# Antibody variants against Anaerococcus HPr

The target was the phosphocarrier protein HPr from Anaerococcus.

Target sequence: MYEQKVTLTNEIGLHARPASIFIRAAVKFPCDITVEKNGRSYNAKSIMSVLSMSASNGDELIIRASGDSEEEAVKSLVEVIENKINNQ

Starting antibody Fv, numbered sequentially along each chain: VH: QVQLVQSGAEVKKPGSSVKVSCKASGYTFTSGAISWVRQAPGQGLEYLGYILPVNGLLNYNEKFKGRVTITADKSTSTAYMELSSLRSEDTAVYYCARLKQESPVLLSMDVWGQGTMVTVSS VL: DVVMTQSPLSLPVTLGQPASISCRSSQSLLGSDGFSFLNWFQQRPGQSPRRLIYKGSDRSSGVPDRFSGSGSGTDFTLKISRVEAEDVGVYYCMQNSYAPYTFGQGTKLEIK

In silico complex, binder last:
């Protein structure tokens, strides 16, 4: 199991298109991936789960992965949050 | 067995508001979203917005300039769409449709309500 | 907004013959999973729309296999291999990749 904390800084958060970008990156990895917000875990590979999280600008998230490529998966998703969802 | 049942037809005057209900059954109401689409007589389909009942997350079509309000009541498994400041061009059939998760990244309109005719006339 | 353009807008067809409806989007609808955010709906006279196709090519449950969707990115086609009387109605494509979701103008299919 590998995990890393990241803070959402994009204006909209993980809603609409940013959520889609994040999930599309997550589904490329074979490992189990979750996002924790406020002590609750959400499936990073499900659009309904990610949208249900209601993650907004300023929220701290923990990206966790377990299984094959777990470290690469977490690092890739942290990069997506920090660098890719802001470009819309 | 999945059903969306809408409230009955309405006749309204210009400047007033209408609130259409959409009662869901046959599935877990919080497992998907409810979208709203309208169709003016003889015209095509126009997306209004959606709500996720689980957390109240909304997506609106900006063309309605804040005239549309979508809500959901989890305790009754019912979604609502309210359109204010009605004009004659708002005369249309209003549909609700379930957005179902069909893949990890996809929500799609798989089940539609029967439609609610709203007529705006003086 | 993503503009969805259908052709033809009116499609008279002889019973038993094939029909083809084109839909073009102003933006690519291709997803990272190789499927497209493109749906086809059928609206029979006096009825609510019914989803026929999602993901560009997947048939909804209960839709006859004479209906097929194809295409990718910006160009999509709905085909009916042999038109039956119950196929009369208006067909709409819709994109759900970008908010707001947008529909094509509709194609009215009629029997000659």
């Amino acid at each position: 199991m590998y995990e890393q904390k990241v803070t959402l800084t994009n204006e909209i958060g993980l809603h609409a298109r940013p959520a889609s970008i994040f999930i599309r990156a997550a589904v490329k990895f074979p490992c189990d991936i979750t996002v924790e917000k406020n002590g609750r875990s959400y499936n990073a590979k499900s659009i309904m789960s990610v949208l249900s999280m209601s993650a907004s600008n300023g929220d701290e998230l923990i990206i966790r992965a377990s299984g094959d490529s777990e470290e690469e998966a977490v690092k890739s998703l942290v990069e997506v949050i920090e660098n890719k969802i802001n470009n819309q | 067995q999945v059903q969306l049942v809408q409230s009955g037809a309405e006749v309204k005057k210009p400047g007033s508001s209408v609130k259409v209900s959409c009662k869901a059954s046959g599935y877990t109401f919080t497992s998907g979203a409810i979208s709203w689409v309208r169709q003016a007589p003889g015209q095509g389909l126009e997306y209004l917005g959606y709500i996720l009942p689980v957390n109240g997350l909304l997506n609106y079509n900006e063309k309605f300039k804040g005239r549309v309000t979508i809500t959901a009541d989890k305790s009754t498994s019912t979604a609502y769409m309210e359109l204010s400041s009605l004009r004659s061009e708002d005369t249309a059939v209003y549909y609700c449709a379930r957005l179902k998760q069909e893949s990890p990244v996809l929500l799609s309109m798989d089940v539609w309500g029967q439609g609610t005719m709203v007529t705006v006339s003086s | 907004d993503v503009v969805m353009t259908q052709s033809p807008l009116s499609l008279p067809v002889t019973l038993g013959q094939p029909a083809s409806i084109s839909c073009r989007s102003s933006q690519s609808l291709l997803g990272s999973d190789g499927f497209s955010f493109l749906n086809w709906f059928q609206q029979r006279p006096g009825q609510s729309p019914r989803r026929l196709i999602y993901k560009g090519s997947d048939r909804s449950s209960g839709v006859p296999d004479r209906f097929s969707g194809s295409g990718s990115g910006t160009d999509f086609t709905l085909k009916i291999s042999r038109v039956e009387a119950e196929d009369v109605g208006v067909y709409y494509c819709m994109q759900n990749s970008y908010a707001p979701y947008t529909f094509g103008q509709g194609t009215k299919l009629e029997i000659k």

All structures and changes in binding were computed predictions, and none was checked by experiment.

## Round 1: VH L107Q and VL F37L

VH Leu107 lay against target Ile47 and Met48, and VL Phe37 against target Arg24. Replacing both put the variant far behind in the prediction, so the starting design remained the template, the best design so far. No reliable binding pose emerged. Polar glutamine may have suited the hydrophobic patch poorly, but the lost aromatic ring could also have mattered.

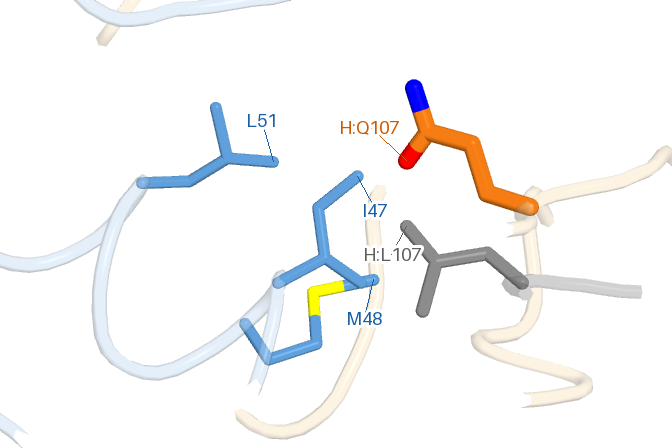
VH L107Q is shown with the old side chain in gray, the new one in orange, and target Ile47, Met48 and Leu51 in blue. Each close-up shows one of several predicted models, with close polar atoms joined by dashes; the text follows the consensus of the predictions, so the two can differ.

## Round 2: VH T30L and VH N55Y

VH Thr30 only grazed target Met48, whereas VH Asn55 hydrogen-bonded to target Ser54 and the backbone of Leu51 and Ser52. The prediction left this pair far behind the template, with no dependable pose. Bulky tyrosine probably could not reproduce the small amide's hydrogen bonds, although neither replacement was tested alone.

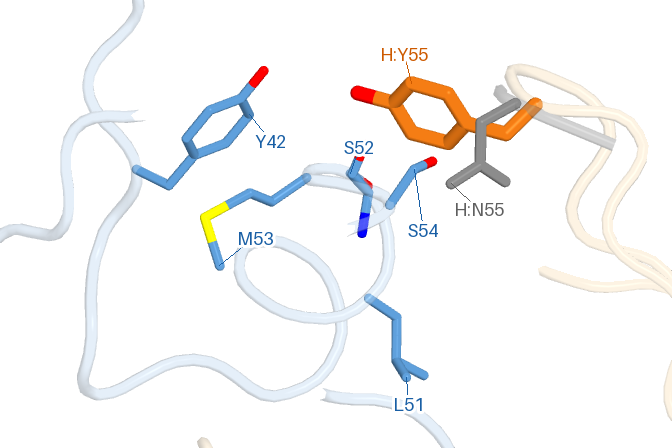
VH N55Y is laid onto the template's pose beside target Leu51, Ser52 and Ser54.

## Round 3: VH G32S

VH Gly32, in CDR-H1, made marginal contact with target Met48. Serine came out level in the prediction and was not kept. Its contact with Met48 was equally faint, suggesting room for a small side chain but little to gain.

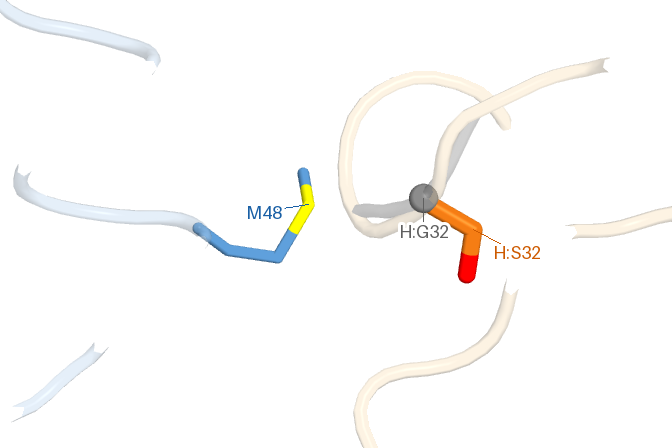
VH G32S appears with target Met48.

## Round 4: VH V105I

VH Val105, in CDR-H3, rested on the target helix at Ile23 and Arg24. Isoleucine made no real difference to the prediction, and the template stood. It retained contact with Ile23 alone, so the extra carbon apparently added nothing useful.

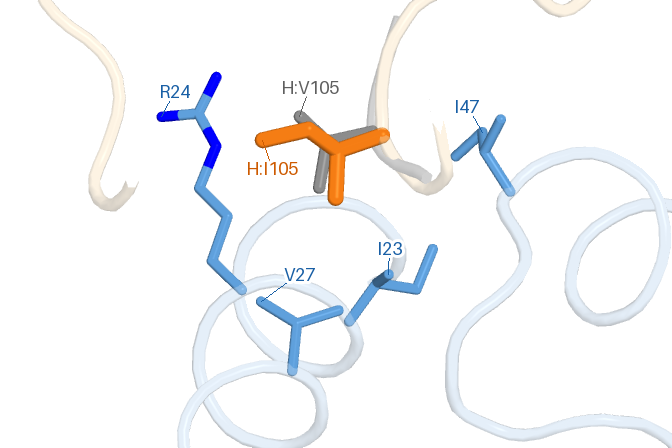
VH V105I is drawn with target Ile23, Arg24, Val27 and Ile47.

## Round 5: VH V105E

The same valine, beside target Ile23 and Arg24, was replaced by glutamate. This variant came out ahead in the prediction and became the template. VH Glu105 formed a salt bridge with Arg24. Pairing with the arginine's positive charge seemed worth more than valine's hydrophobic contacts.

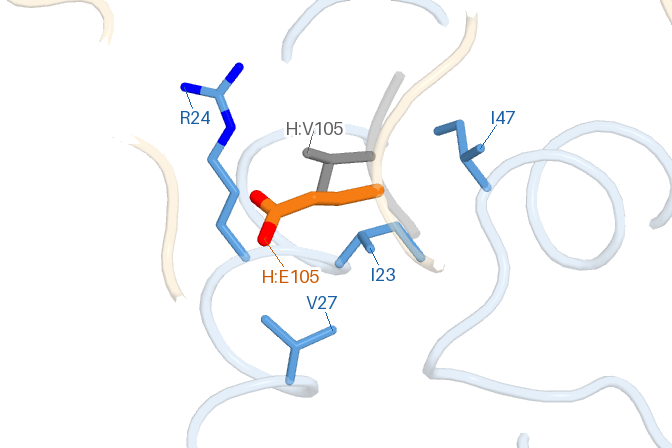
VH V105E is shown near target Ile23, Arg24, Val27 and Ile47.

## Round 6: VH L58T

VH Leu58, in CDR-H2, had no lasting contact with the target. The threonine variant finished even with the template in the prediction and was set aside. Threonine found no steady partner either, which probably explained the indifference.

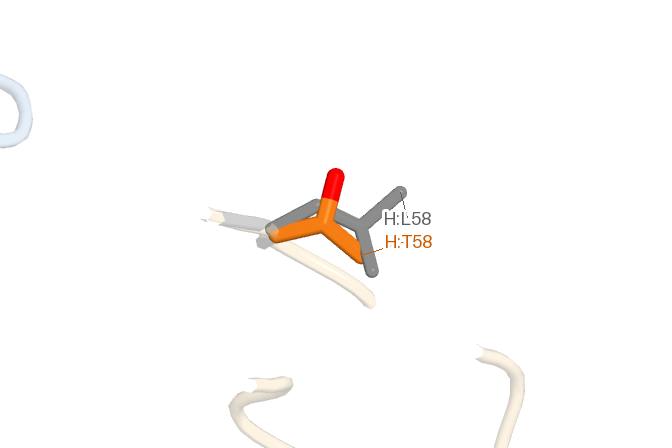
VH L58T is shown with no target residue close enough to draw.

## Round 7: VH E105W and VL Y98D

VH Glu105 held the salt bridge to target Arg24, while VL Tyr98 leaned on target Arg17. Together, the replacements fell far behind in the prediction and were dropped. Trp105 lay against target Ser20, Ile23 and Arg24, and Asp98 formed a salt bridge with Arg17, but VL Ser97 lost its hydrogen bond to Arg24. The new contacts plausibly could not make up for depriving Arg24 of polar partners, though removing the tyrosine ring may have contributed.

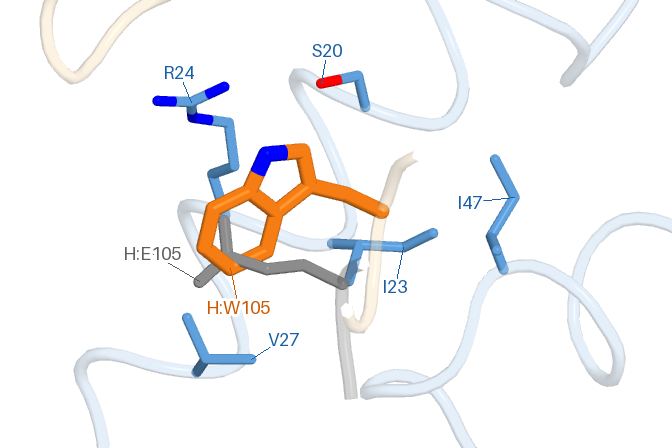
VH E105W appears with target Ser20, Ile23 and Arg24.

## Round 8: VH G32P

Proline replaced VH Gly32, which scarcely reached target Met48. It came out behind in the prediction, and glycine stayed. The faint Met48 contact persisted, so contacts did not explain the result. Since serine had been tolerated, proline's restricted backbone may have suited the loop poorly.

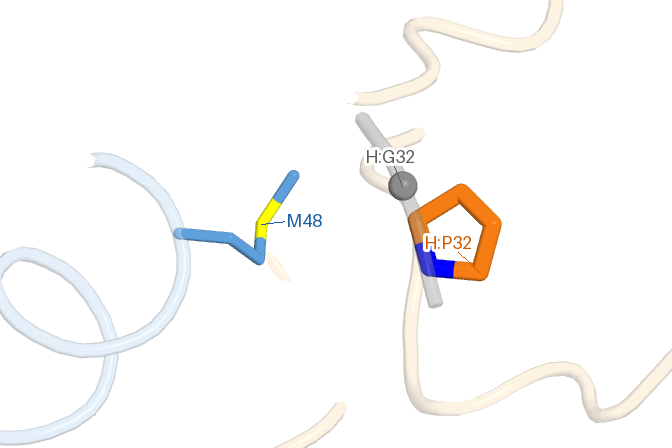
VH G32P is drawn beside target Met48.

## Round 9: VH L52R and VH N59L

VH Leu52 nestled against target Met48 and Leu51, and VH Asn59 brushed target Ala16. In the prediction, the double replacement ended far behind the template. It could not be placed confidently on the target. Burying a charged arginine among hydrophobic side chains was a likely cost, but its effect could not be separated from that of N59L.

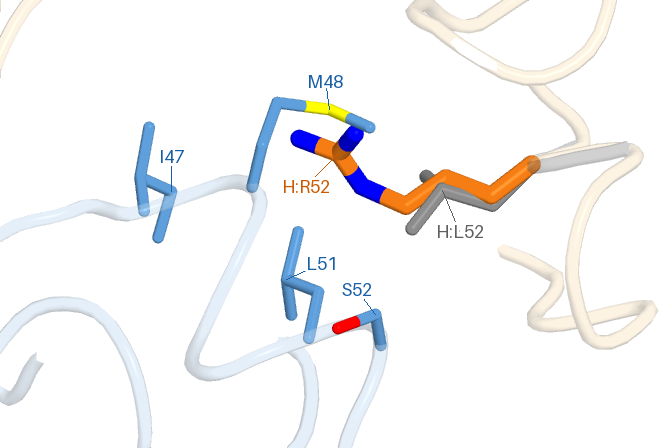
VH L52R is laid onto the template's pose near target Ile47, Met48, Leu51 and Ser52.

## Round 10: VH G32S and VL D33Q

VH Gly32 lay at the fringe of target Met48, and VL Asp33, in CDR-L1, had no steady target partner. The pair came out ahead in the prediction, and both replacements entered the template. VH Ser32 still only grazed Met48, but VL Gln33 rested on target Val27 and hydrogen-bonded to its backbone. Neighboring VL Ser32 also gained contact with target Arg24 and Lys28. Because G32S alone had been neutral on the starting design, the longer, neutral glutamine, able to donate a hydrogen bond, was the likelier source of the gain.

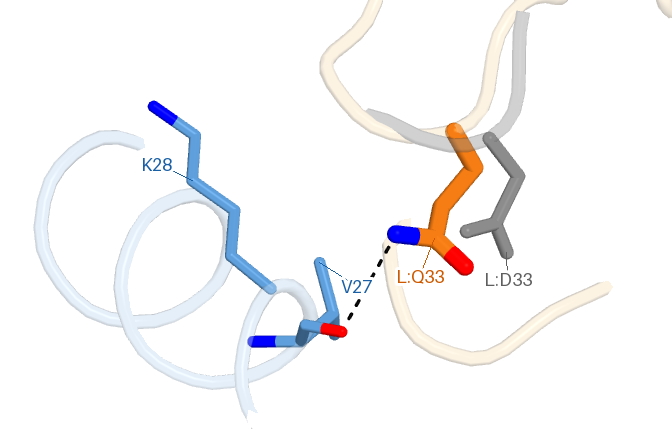
VL D33Q is shown with target Val27 and Lys28.

## Round 11: VH L57Q

VH Leu57 touched target His15 and Leu51. Glutamine drew level in the prediction and was not adopted. It kept both contacts and added a hydrogen bond to the Leu51 backbone, while the salt bridge from VH Glu105 to target Arg24 disappeared. The gain and loss may have offset each other.

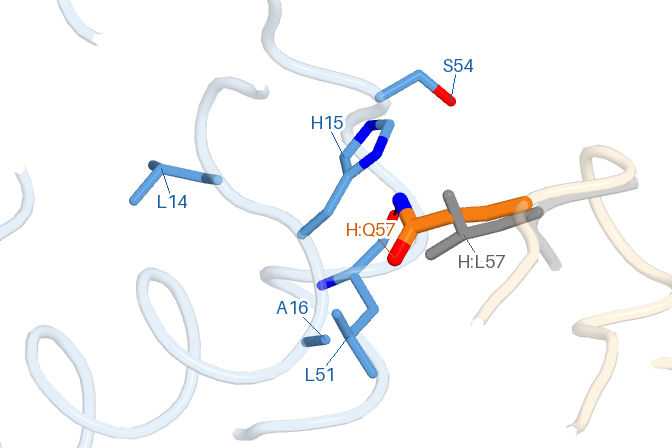
VH L57Q appears beside target His15 and Leu51.

## Round 12: VH L57D and VL S32T

VH Leu57 sat against target His15 and Leu51. VL Ser32 contacted target Arg24 and Lys28 and hydrogen-bonded to the Arg24 backbone. The prediction was essentially unchanged by the pair, so the template stood. Asp57 gave up Leu51 but touched and hydrogen-bonded to His15, and Thr32 preserved serine's contacts. VL Tyr98 gained contact with target Ser20 and Arg24, including a hydrogen bond to the latter. Threonine's hydroxyl probably stood in for serine's, while VH position 57 seemed able to trade packing for polar contact.

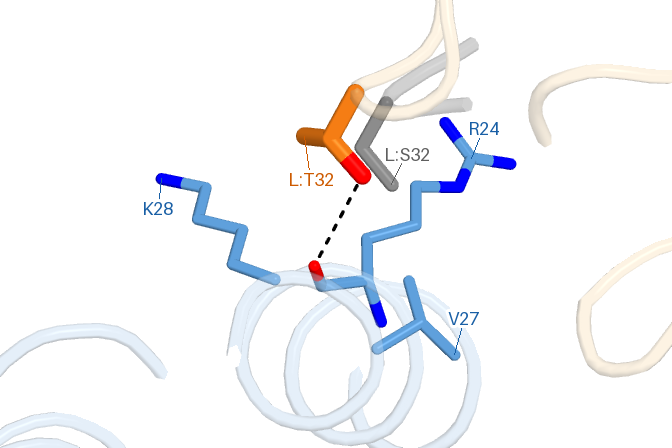
VL S32T is drawn with target Arg24, Val27 and Lys28.

## Round 13: VH E105I

VH Glu105 lay along target Arg24 and paired with its charge. Isoleucine landed far behind in the prediction, and glutamate stayed. Ile105 touched target Ile23 and Val27 instead, and VL Ser32 lost its hold on Arg24 and Lys28. As in rounds 4 and 5, an acid appeared to suit this site better than a hydrophobic group, and the disturbance to CDR-L1 may have enlarged the penalty.

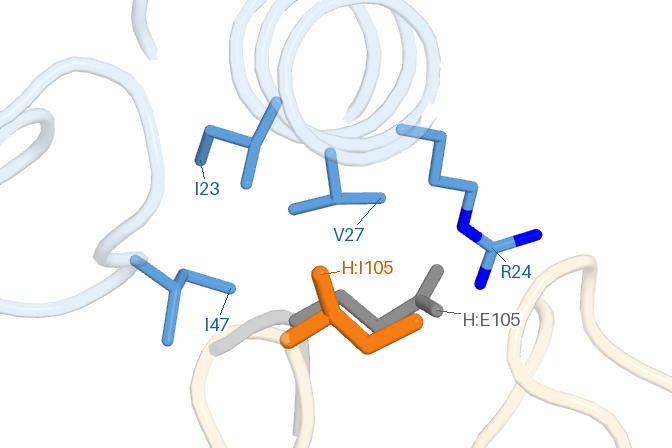
VH E105I is shown among target Ile23, Arg24, Val27 and Ile47.

## Round 14: VH S31N and VH L106D

VH Ser31 had only glancing contact with target Met48, as did VH Leu106 with target Ile47. The variant came out neither ahead nor behind in the prediction and was not retained. Both new residues remained peripheral, which probably explained why even a new charge was tolerated. VL Tyr98 gained the same contacts as in round 12, again without a net benefit.

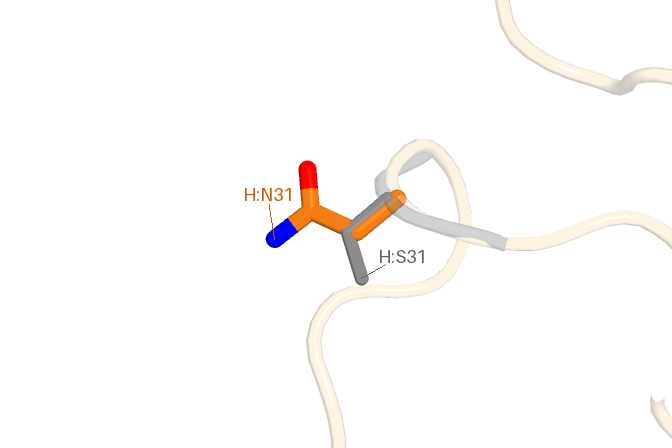
VH S31N appears with no target residue near enough to draw.

## Round 15: VH Y50N and VL S32I

VH Tyr50 brushed target Leu51, while VL Ser32 touched target Arg24 and Lys28 and hydrogen-bonded to the Arg24 backbone. The prediction placed this combination far behind the template. Asn50 made no steady contact, and Ile32 lay against target Arg24, Val27 and Lys28 without the hydrogen bond. Other hydrogen bonds vanished too, from VH Asn55 to target Ser52, VL Gln33 to target Val27, and VL Ser97 to target Arg24. Losing either the serine hydroxyl or the tyrosine's bulk could have shifted the interface.

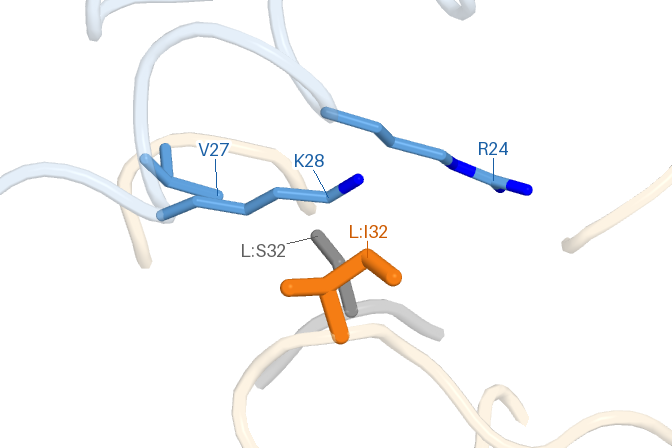
VL S32I is drawn beside target Arg24, Val27 and Lys28.

## Round 16: VH Q101I

VH Gln101, in CDR-H3, fitted against target Ile47 and Met48 and hydrogen-bonded to Ser46 and the Met48 backbone. This single replacement came out far behind in the prediction and was discarded. No trustworthy pose was found. Despite the hydrophobic neighbors, the site apparently needed glutamine's reach and hydrogen bonds, which branched, nonpolar isoleucine could not supply.

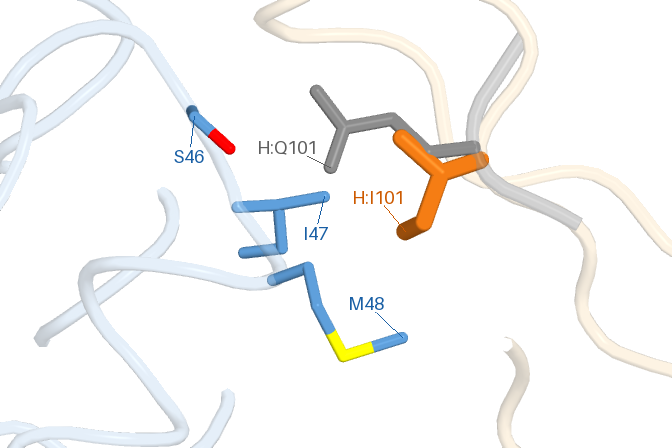
VH Q101I is shown with target Ser46, Ile47 and Met48.

## Round 17: VL S97D

VL Ser97, in CDR-L3, hydrogen-bonded to target Arg24 through both its backbone and its side chain. Aspartate moved ahead in the prediction and was carried forward. It formed salt bridges with target Arg17 and Arg24, and its backbone hydrogen-bonded to Arg17. A carboxylate within reach of both arginines probably complemented them better than a neutral hydroxyl.

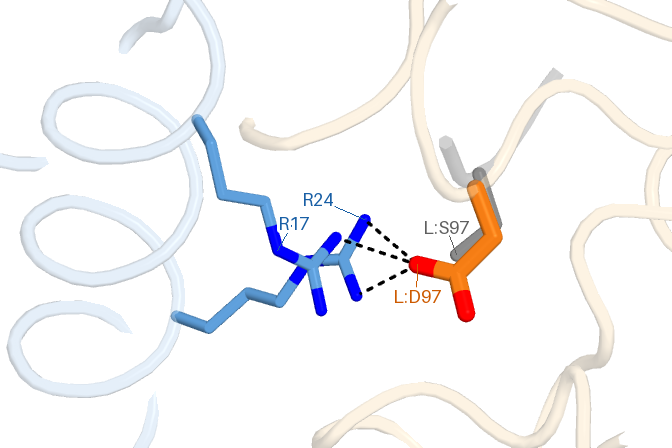
VL S97D appears with target Arg17 and Arg24.

## The design with VH G32S, VH V105E, VL D33Q and VL S97D

The best design combined the replacements from rounds 5, 10 and 17. It came out far ahead of the start in the prediction, and its interface was modelled with confidence.

Final sequences: VH: QVQLVQSGAEVKKPGSSVKVSCKASGYTFTSSAISWVRQAPGQGLEYLGYILPVNGLLNYNEKFKGRVTITADKSTSTAYMELSSLRSEDTAVYYCARLKQESPELLSMDVWGQGTMVTVSS VL: DVVMTQSPLSLPVTLGQPASISCRSSQSLLGSQGFSFLNWFQQRPGQSPRRLIYKGSDRSSGVPDRFSGSGSGTDFTLKISRVEAEDVGVYYCMQNDYAPYTFGQGTKLEIK

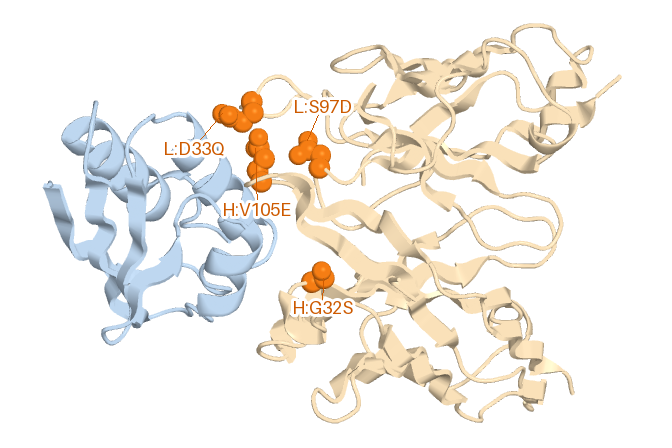
The final complex is shown with the target in pale blue, the binder in pale orange, and side chains that differ from the start as orange spheres.

## What the predictions favored

Around target Arg17 and Arg24, the predictions favored acids at VH 105 and VL 97, with aromatic VL Phe37 and Tyr98 retained against the arginines. Nearby, they favored a small hydroxyl side chain at VL 32 and, probably, glutamine at VL 33 to reach the target's Val27 backbone.

Around target Ile47, Met48 and Leu51, the favored designs combined hydrophobic VH Leu52 and Leu107 with hydrogen bonds from the amides of VH Gln101 and Asn55. Of these, only Gln101 was tested alone. VH Val54 against target Ser52 and a backbone hydrogen bond from VH Pro104 to target Ile47 completed the patch. VH 57 accepted polar side chains, as did the peripheral VH 31, 58 and 106.

The predictions argued against isoleucine at VH 101, a hydrophobic residue in place of the acid at VH 105, and proline at VH 32. Less certainly, because the replacements came in pairs, they disfavored polar or charged groups at VH 52 and 107 and bulky ones at VH 55 and VL 32.